Client: What is the target, and where does the binder sit?

Consultant: It is a DUF2442 domain-containing protein from Streptomyces, possibly just one domain of it. The site combines hydrophobic strand and helix residues with loops bearing charged side chains. All structures and binding effects here are predicted by computer, not measured at the bench.

Client: The target sequence is: MEHAPILVHRISPTGGRRVVIRIRGVDTVLGMAFSDADLIEFLRRIDIPDPDELVLGDSEVIAWQGGQPHQYEETGPA

The starting binder, a nanobody numbered sequentially along its chain, is: EVQLVESGGGLVQAGGSLRLSCVASGISLKNSELAWYRQPPGNERDWVATIFFKIILYADSVKGRFTVSRDNAKNTLYLQMNSLEPEDTATYYCWDELREIWGQGTLVTVSS

The two are predicted to dock like this:
């Protein structure tokens, strides 16, 4: 899945995950997602059809680059 | 088994048109990042076009003459080639970026 065009970066230290679309080696930052709803909205804004099906159905076109899919904050005692 | 099969190549005179098809089996093309590449005789394989949903990119050398499209119901990627030039002579390949699969290629020859 490292060839997936939708990249959800690792969970940042302050929470959230940067969402990037990579086509032909050109990265476009879509935003910082703090939930699946945010990710779905980013994909909707670039006219990806049925983005809820892609995100919630764990489509292979989305690569989660660190952390668990669908999680946007690190779990841990603090 | 996953396969990509191109067709529609042939001999055409300069200024003519052809439409290439790439039919997938064993996978759905619906959500794929797909591309056309071409390899001129004796040269390296060059990128022609890429499609991912509604995002479409073309090489400068083919902009305005070539159009890529996809028919999800037929699981088929198309390349419409217009205003063909002898420099377009090549074997044309479809490519699935996500799965890293090449088709077998279809030869296009554009005569003067």
């Amino acid at each position: 899945m490292e060839h997936a065009p939708i990249l959800v970066h690792r969970i940042s230290p302050t929470g959230g995950r940067r969402v990037v679309i990579r086509i032909r080696g050109v990265d476009t930052v879509l935003g910082m997602a703090f939930s699946d709803a945010d990710l779905i909205e980013f994909l909707r804004r670039i006219d990806i059809p049925d983005p809820d099906e892609l995100v919630l159905g764990d489509s292979e076109v989305i690569a989660w680059q660190g952390g668990q899919p669908h999680q946007y904050e690190e779990t841990g005692p603090a | 088994e996953v396969q990509l099969v191109e067709s529609g190549g042939g001999l055409v005179q300069a200024g003519g048109s052809l439409r290439l098809s790439c039919v997938a089996s064993g996978i759905s093309l619906k959500n794929s990042e797909l591309a056309w590449y071409r390899q001129p005789p004796g040269n390296e394989r060059d990128w022609v076009a890429t499609i991912f949903f509604k995002i479409i990119l073309y090489a400068d050398s083919v902009k305005g003459r070539f159009t890529v499209s996809r028919d999800n119901a037929k699981n088929t990627l198309y390349l419409q080639m217009n205003s063909l030039e002898p420099e377009d002579t090549a074997t044309y390949y479809c490519w699935d970026e996500l799965r890293e699969i090449w088709g077998q290629g279809t030869l296009v020859t554009v005569s003067s």

How do they meet?

Consultant: In the binder's CDR2, Phe52 rests on target Pro5, Ile6, Ile21, Ile23 and Val61, and Phe53 on target Ile48, Pro49 and Leu54. CDR3 reaches target His3 and Glu60, while framework Trp47 lies against target Arg24.

Client: Take L57Y+L98F. Binder Leu57 in CDR2 touches target Ile23 and Arg24, and Leu98 in CDR3 touches target Glu60. Is binding up, down or flat?

Consultant: Sharply down, by prediction. No reliable binding arrangement emerges, so there are no new contacts to read. Either ring might be too bulky, but this variant cannot say which.

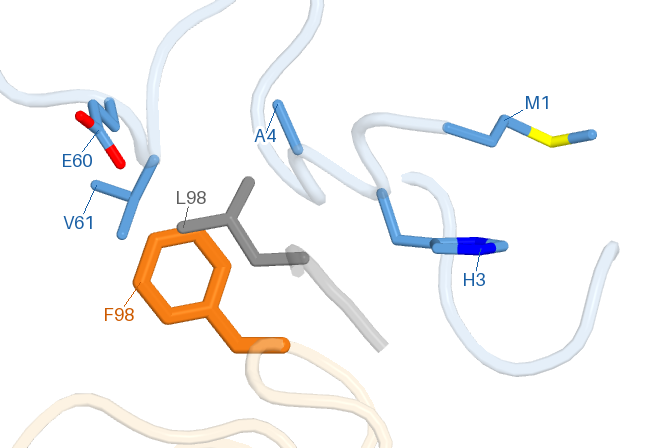
L98F beside target His3, Glu60 and Val61, with the old side chain gray, the new one orange and target residues blue. In every panel, a dashed line is a polar contact in that particular model; the text follows the consensus of the predictions, so the two can differ.

Client: Does I55L+R99F weaken binding? Binder Ile55 in CDR2 grazes target Ile21, and Arg99 in CDR3 forms a salt bridge with target Glu60.

Consultant: Yes, the prediction is far weaker. Leu55 settles against target Ile21, but Phe99 hardly reaches Glu60. Losing the charge pair is a plausible cause, though the swaps are not separated.

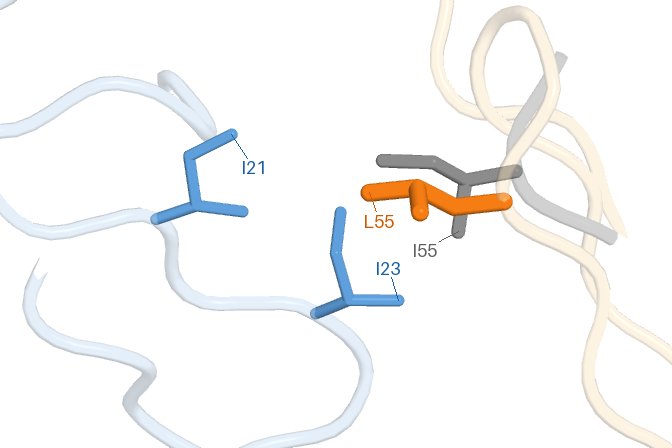
I55L with target Ile21 and Ile23.

Client: Is binding lost with L98F alone, replacing the leucine against target Glu60?

Consultant: Yes, predicted binding declines steeply, again without a trustworthy pose. This swap is damaging by itself, perhaps because a rigid ring cannot fit where leucine does. The starting design remains the incumbent, our best so far.

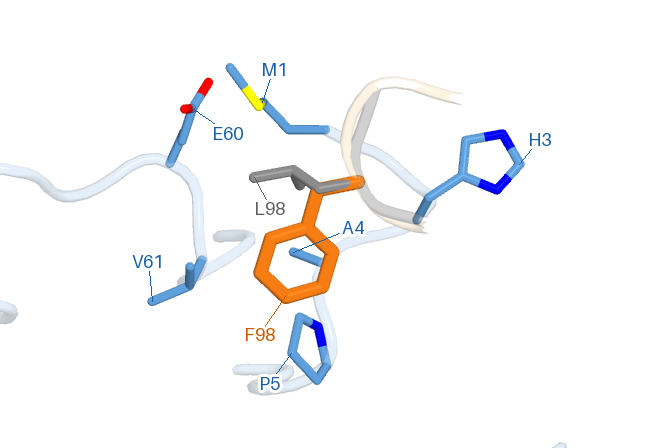
L98F laid onto the earlier design's pose, near target His3, Ala4 and Glu60.

Client: Binder Glu100 in CDR3 lies against target His3 and hydrogen-bonds to it. Would you expect E100Q to destabilise the complex?

Consultant: No, the complex is likely stabilised, and this becomes the incumbent. Gln100 stays against His3 without the hydrogen bond, while binder Glu33 gains contact with target Ile23 and a hydrogen bond to the Arg24 backbone. Shedding a negative charge may suit this acidic target.

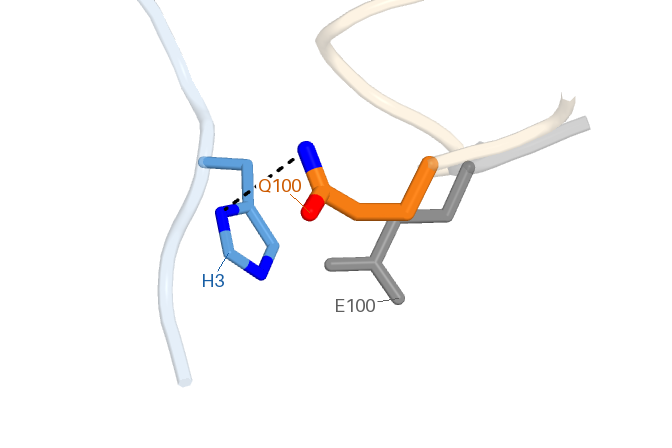
E100Q with target His3.

Client: Would R99Y, replacing the arginine paired with target Glu60, help or hurt the interaction?

Consultant: Hurt, the model says. Tyr99 leans on Glu60 and hydrogen-bonds to it, but a neutral hydroxyl is probably a poor substitute for arginine's charged group.

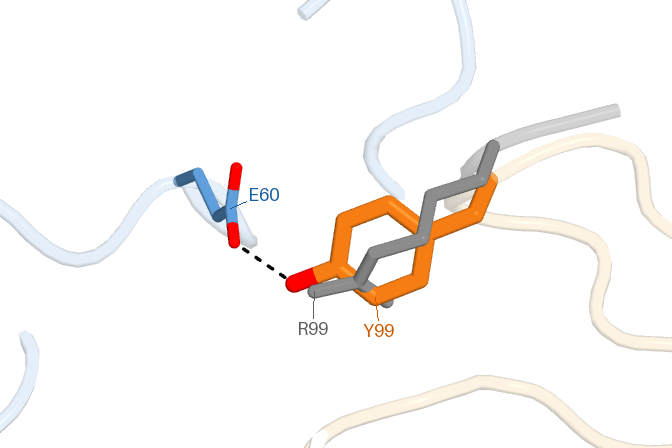
R99Y with target Glu60.

Client: Binder Lys54 in CDR2 only brushes target Asp47. Up, down or flat after K54Y?

Consultant: Flat, as predicted, so the incumbent stays. Tyr54 lies against target Asp47 and Pro49, but binder Glu33 loses its hold on target Ile23 and Arg24. The gains and losses may cancel.

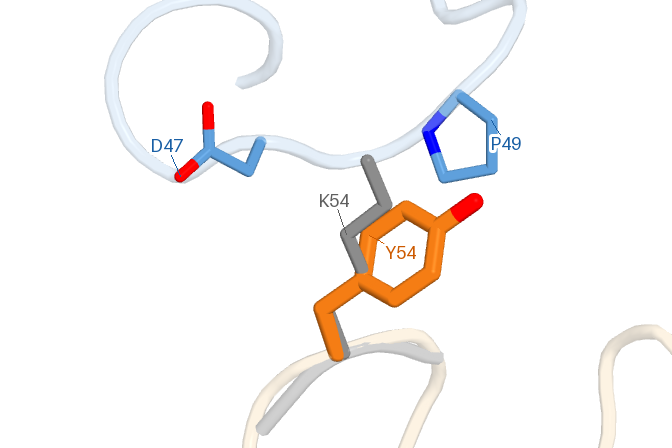
K54Y with target Asp47 and Pro49.

Client: In the incumbent, binder Leu57 rests on target Arg24, and Glu97 in CDR3 skims target His3. Does L57R+E97N weaken binding?

Consultant: No, it is predicted to strengthen it, and both swaps are kept. Arg57 only grazes target Ile23, and Asn97 still skims His3, so contacts don't explain the gain. Both swaps make the binder more positive, which may suit the target's net negative charge.

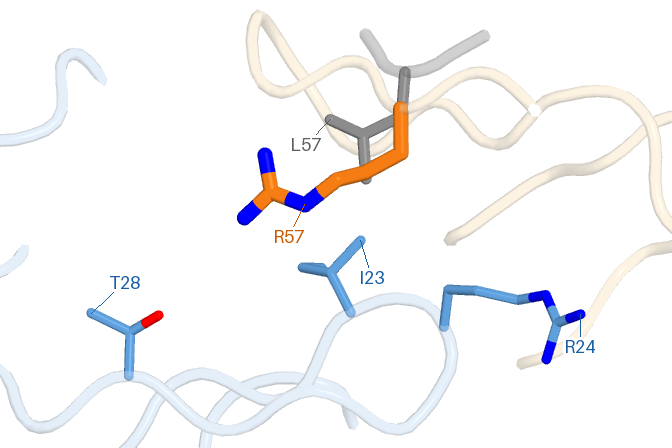
L57R with target Ile23, Arg24 and Thr28.

Client: Is binding lost with R99H, another swap at the salt bridge to target Glu60?

Consultant: Yes, computed binding declines. His99 scarcely meets Glu60. Histidine is shorter and mostly uncharged, so it probably offers neither arginine's reach nor its attraction.

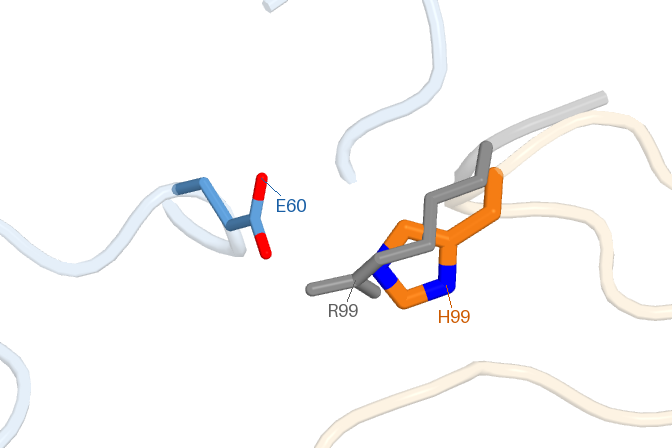
R99H with target Glu60.

Client: In CDR1, binder Ser32 has no consistent partner, while Glu33 touches target Ile23 and hydrogen-bonds to the Arg24 backbone. Would you expect S32Q+E33M to destabilise the complex?

Consultant: No, its stability likely stays about the same, and the incumbent stands. Gln32 hydrogen-bonds to target Glu60, and Met33 covers target Pro5 and Ile23. However, the bond to Arg24 goes and binder Phe52 leaves Ile23, which looks like an even trade.

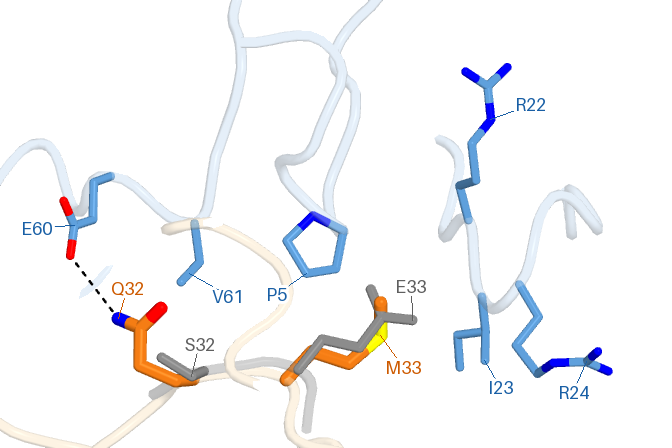
S32Q+E33M with target Pro5, Ile23, Arg24 and Glu60.

Client: Would F52M+L98W help or hurt? Binder Phe52 sits on target Pro5, Ile6, Ile21 and Ile23, and Leu98 on target Glu60 and Val61.

Consultant: Hurt badly, by prediction, with no dependable pose. Methionine may fill the hydrophobic patch less well than a flat ring. But phenylalanine at 98 was already damaging, so the larger tryptophan could account for the drop.

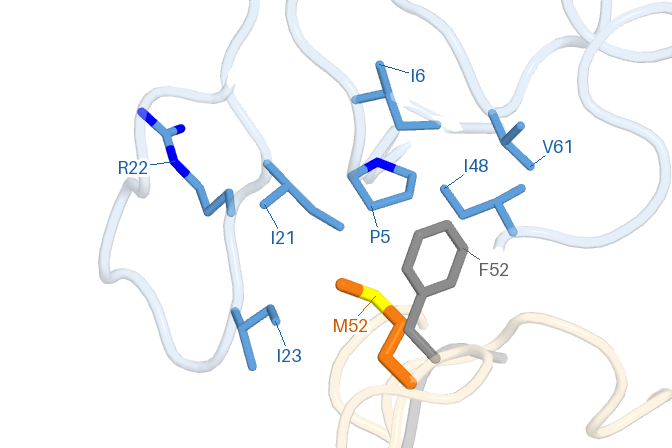
F52M with target Pro5, Ile6, Ile21 and Ile23.

Client: Binder Arg99 pairs with target Glu60, and Gln100 rests on target His3. Up, down or flat after R99K+Q100H?

Consultant: Down, in the model. Lys99 keeps the salt bridge, but His100 finds no lasting partner, and binder Glu33 loses its bond to the target Arg24 backbone. Either swap could be responsible, but a positive charge at 99 does not guarantee the result.

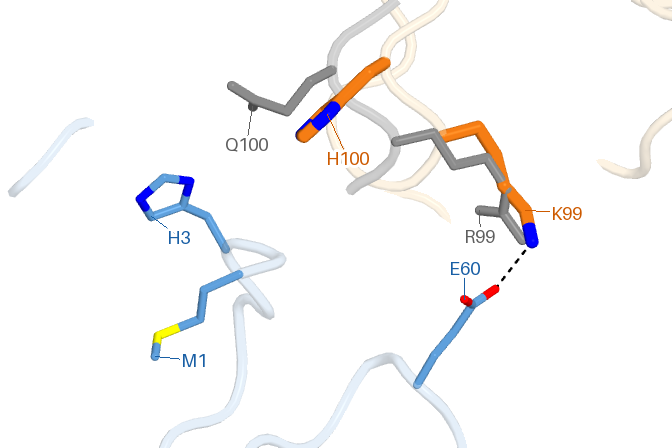
R99K+Q100H with target Met1, His3 and Glu60.

Client: Does N31Y+S32Q weaken binding? In CDR1, binder Asn31 lightly touches target Leu54, Ser59 and Val61, and Ser32 has no regular contact.

Consultant: No, predicted binding strengthens, making this the incumbent. Tyr31 nestles against target Ile48, Pro49, Leu54 and Val61, and hydrogen-bonds to the backbone of Pro49 and Asp50. Binder Lys30 gains a salt bridge to that Asp50, while Gln32 just grazes Val61. Tyrosine, able both to cover hydrophobic surface and to bond to backbone, is the likelier contributor, though it is not tested alone.

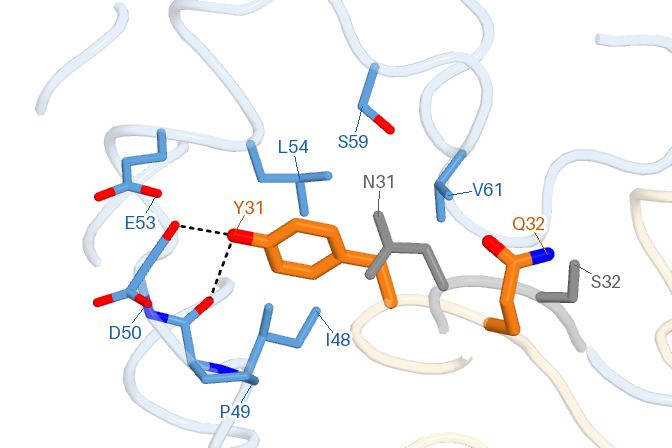
N31Y+S32Q with target Ile48, Pro49, Asp50, Leu54 and Val61.

Client: Binder Phe53 now lies across target Asp47, Ile48 and Pro49. Is binding lost with F53L?

Consultant: Yes, modelled binding falls heavily. Leu53 holds only Ile48, and binder Lys30 and Tyr31 each lose contact at target Asp50. The broad ring probably covers this loop and steadies its CDR1 neighbours in a way leucine cannot.

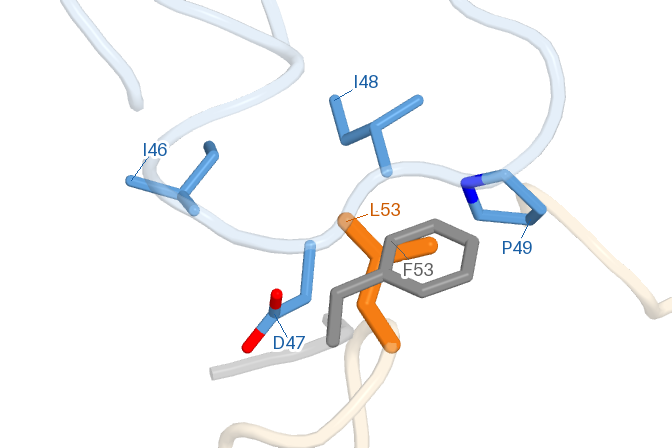
F53L with target Asp47, Ile48 and Pro49.

Client: Binder Thr50 in CDR2 touches target Ile23. Lys54 now rests on target Ile46 and Asp47, with hydrogen bonds to the Arg45 and Ile46 backbone. Would you expect T50D+K54Y to destabilise the complex?

Consultant: Yes, it is likely destabilised a great deal. Binder Asp50 still meets Ile23, putting a charge against a hydrophobic side chain. Tyr54 keeps only Asp47, losing the backbone bonds. K54Y made little difference earlier, but lysine had less to lose then, so either swap may matter.

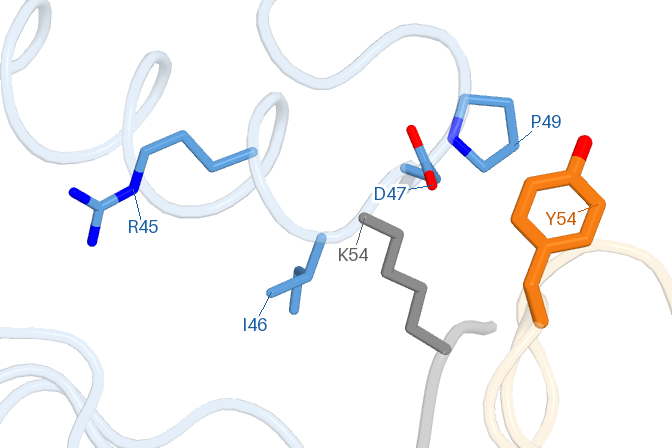
K54Y with target Arg45, Ile46, Asp47 and Pro49.

Client: Would I55H+R57W help or hurt? Binder Ile55 contacts target Ile21, Ile23 and Thr28, and Arg57 contacts target Ile23 and Val26.

Consultant: Hurt considerably, the prediction says. His55 trades its packing for a hydrogen bond to the target Ile46 backbone, and Trp57 retains only Ile23. Reduced hydrophobic contact and the lost positive charge are both plausible causes.

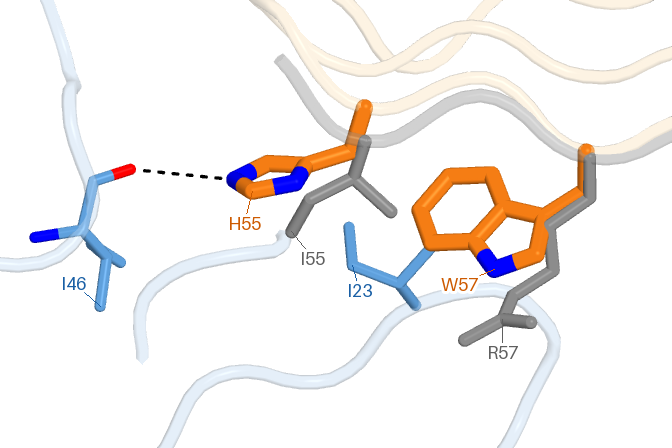
I55H+R57W near target Ile23 and Ile46, with the old binder laid onto the new pose.

Client: Binder Thr50 and Arg57 both lean on target Ile23, and the arginine also on Val26. Up, down or flat after T50S+R57I?

Consultant: Far down, as computed. Ser50 merely brushes target Ile23 and Arg24, Ile57 misses Val26, and binder Ile55 comes away from Ile23. Threonine's methyl and arginine's length may both support packing here, though their effects are not separated.

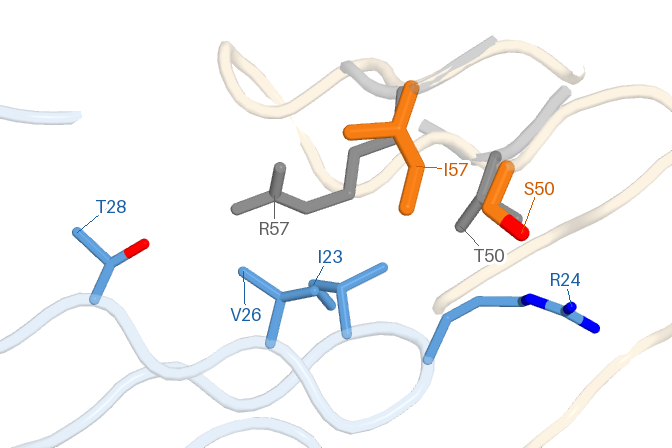
T50S+R57I with target Ile23, Arg24, Val26 and Thr28.

Client: Does F53V+L98Y weaken binding? Binder Phe53 covers target Asp47, Ile48 and Pro49, and Leu98 touches target His3, Glu60 and Val61.

Consultant: Yes, the predicted loss is large. Val53 reaches only Ile48. Tyr98 hydrogen-bonds to target Glu60 and the Met1 backbone but leaves Val61. Both swaps resemble earlier damaging ones, so both may contribute despite the new bonds.

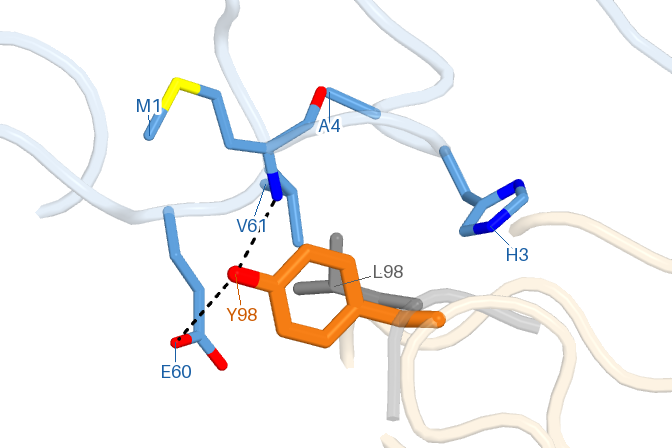
L98Y with target Met1, His3, Glu60 and Val61.

Client: Which design comes out best overall?

Consultant: The one carrying N31Y+S32Q+L57R+E97N+E100Q. It is predicted to bind far better than the start, and its interface is modelled with confidence.

Its sequence is: EVQLVESGGGLVQAGGSLRLSCVASGISLKYQELAWYRQPPGNERDWVATIFFKIIRYADSVKGRFTVSRDNAKNTLYLQMNSLEPEDTATYYCWDNLRQIWGQGTLVTVSS

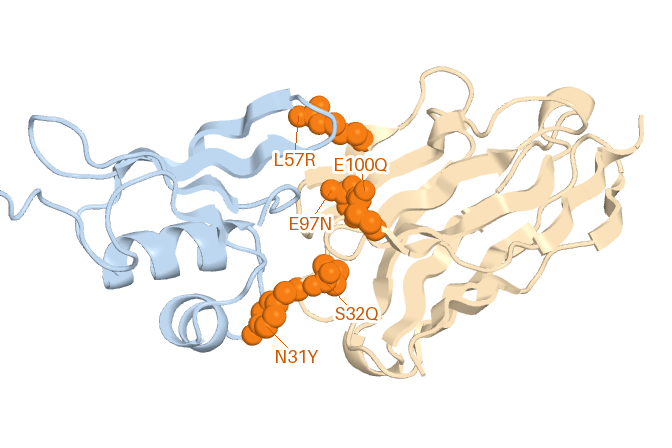
The final complex, target pale blue and binder pale orange, with side chains that differ from the start as orange spheres.

Client: So what does this target want from a binder?

Consultant: The predictions favor aromatic rings over its hydrophobic surface. Binder Phe52 covers target Pro5, Ile6, Ile21, Ile23 and Ile48, while Phe53 and Tyr31 cover the loop around target Pro49, the tyrosine adding backbone hydrogen bonds. Binder Thr50, Ile55 and Arg57 gather around target Ile23, and Leu98 fits beside target His3, Glu60 and Val61.

At the edges, they favor positive or neutral side chains. Binder Lys30 pairs with target Asp50 and Glu53, Lys54 bonds to the target backbone at Arg45 and Ile46, and amides replace the acids at binder positions 97 and 100. Arginine is preferred at 99, although its salt bridge is not a feature of the final model.

They argue against a ring at binder position 98, a smaller aliphatic side chain at 53, or a neutral replacement at 99. Less certainly, since those swaps came in pairs, they discourage an acid at 50 or a polar side chain at 55, where the binder meets the target's isoleucines.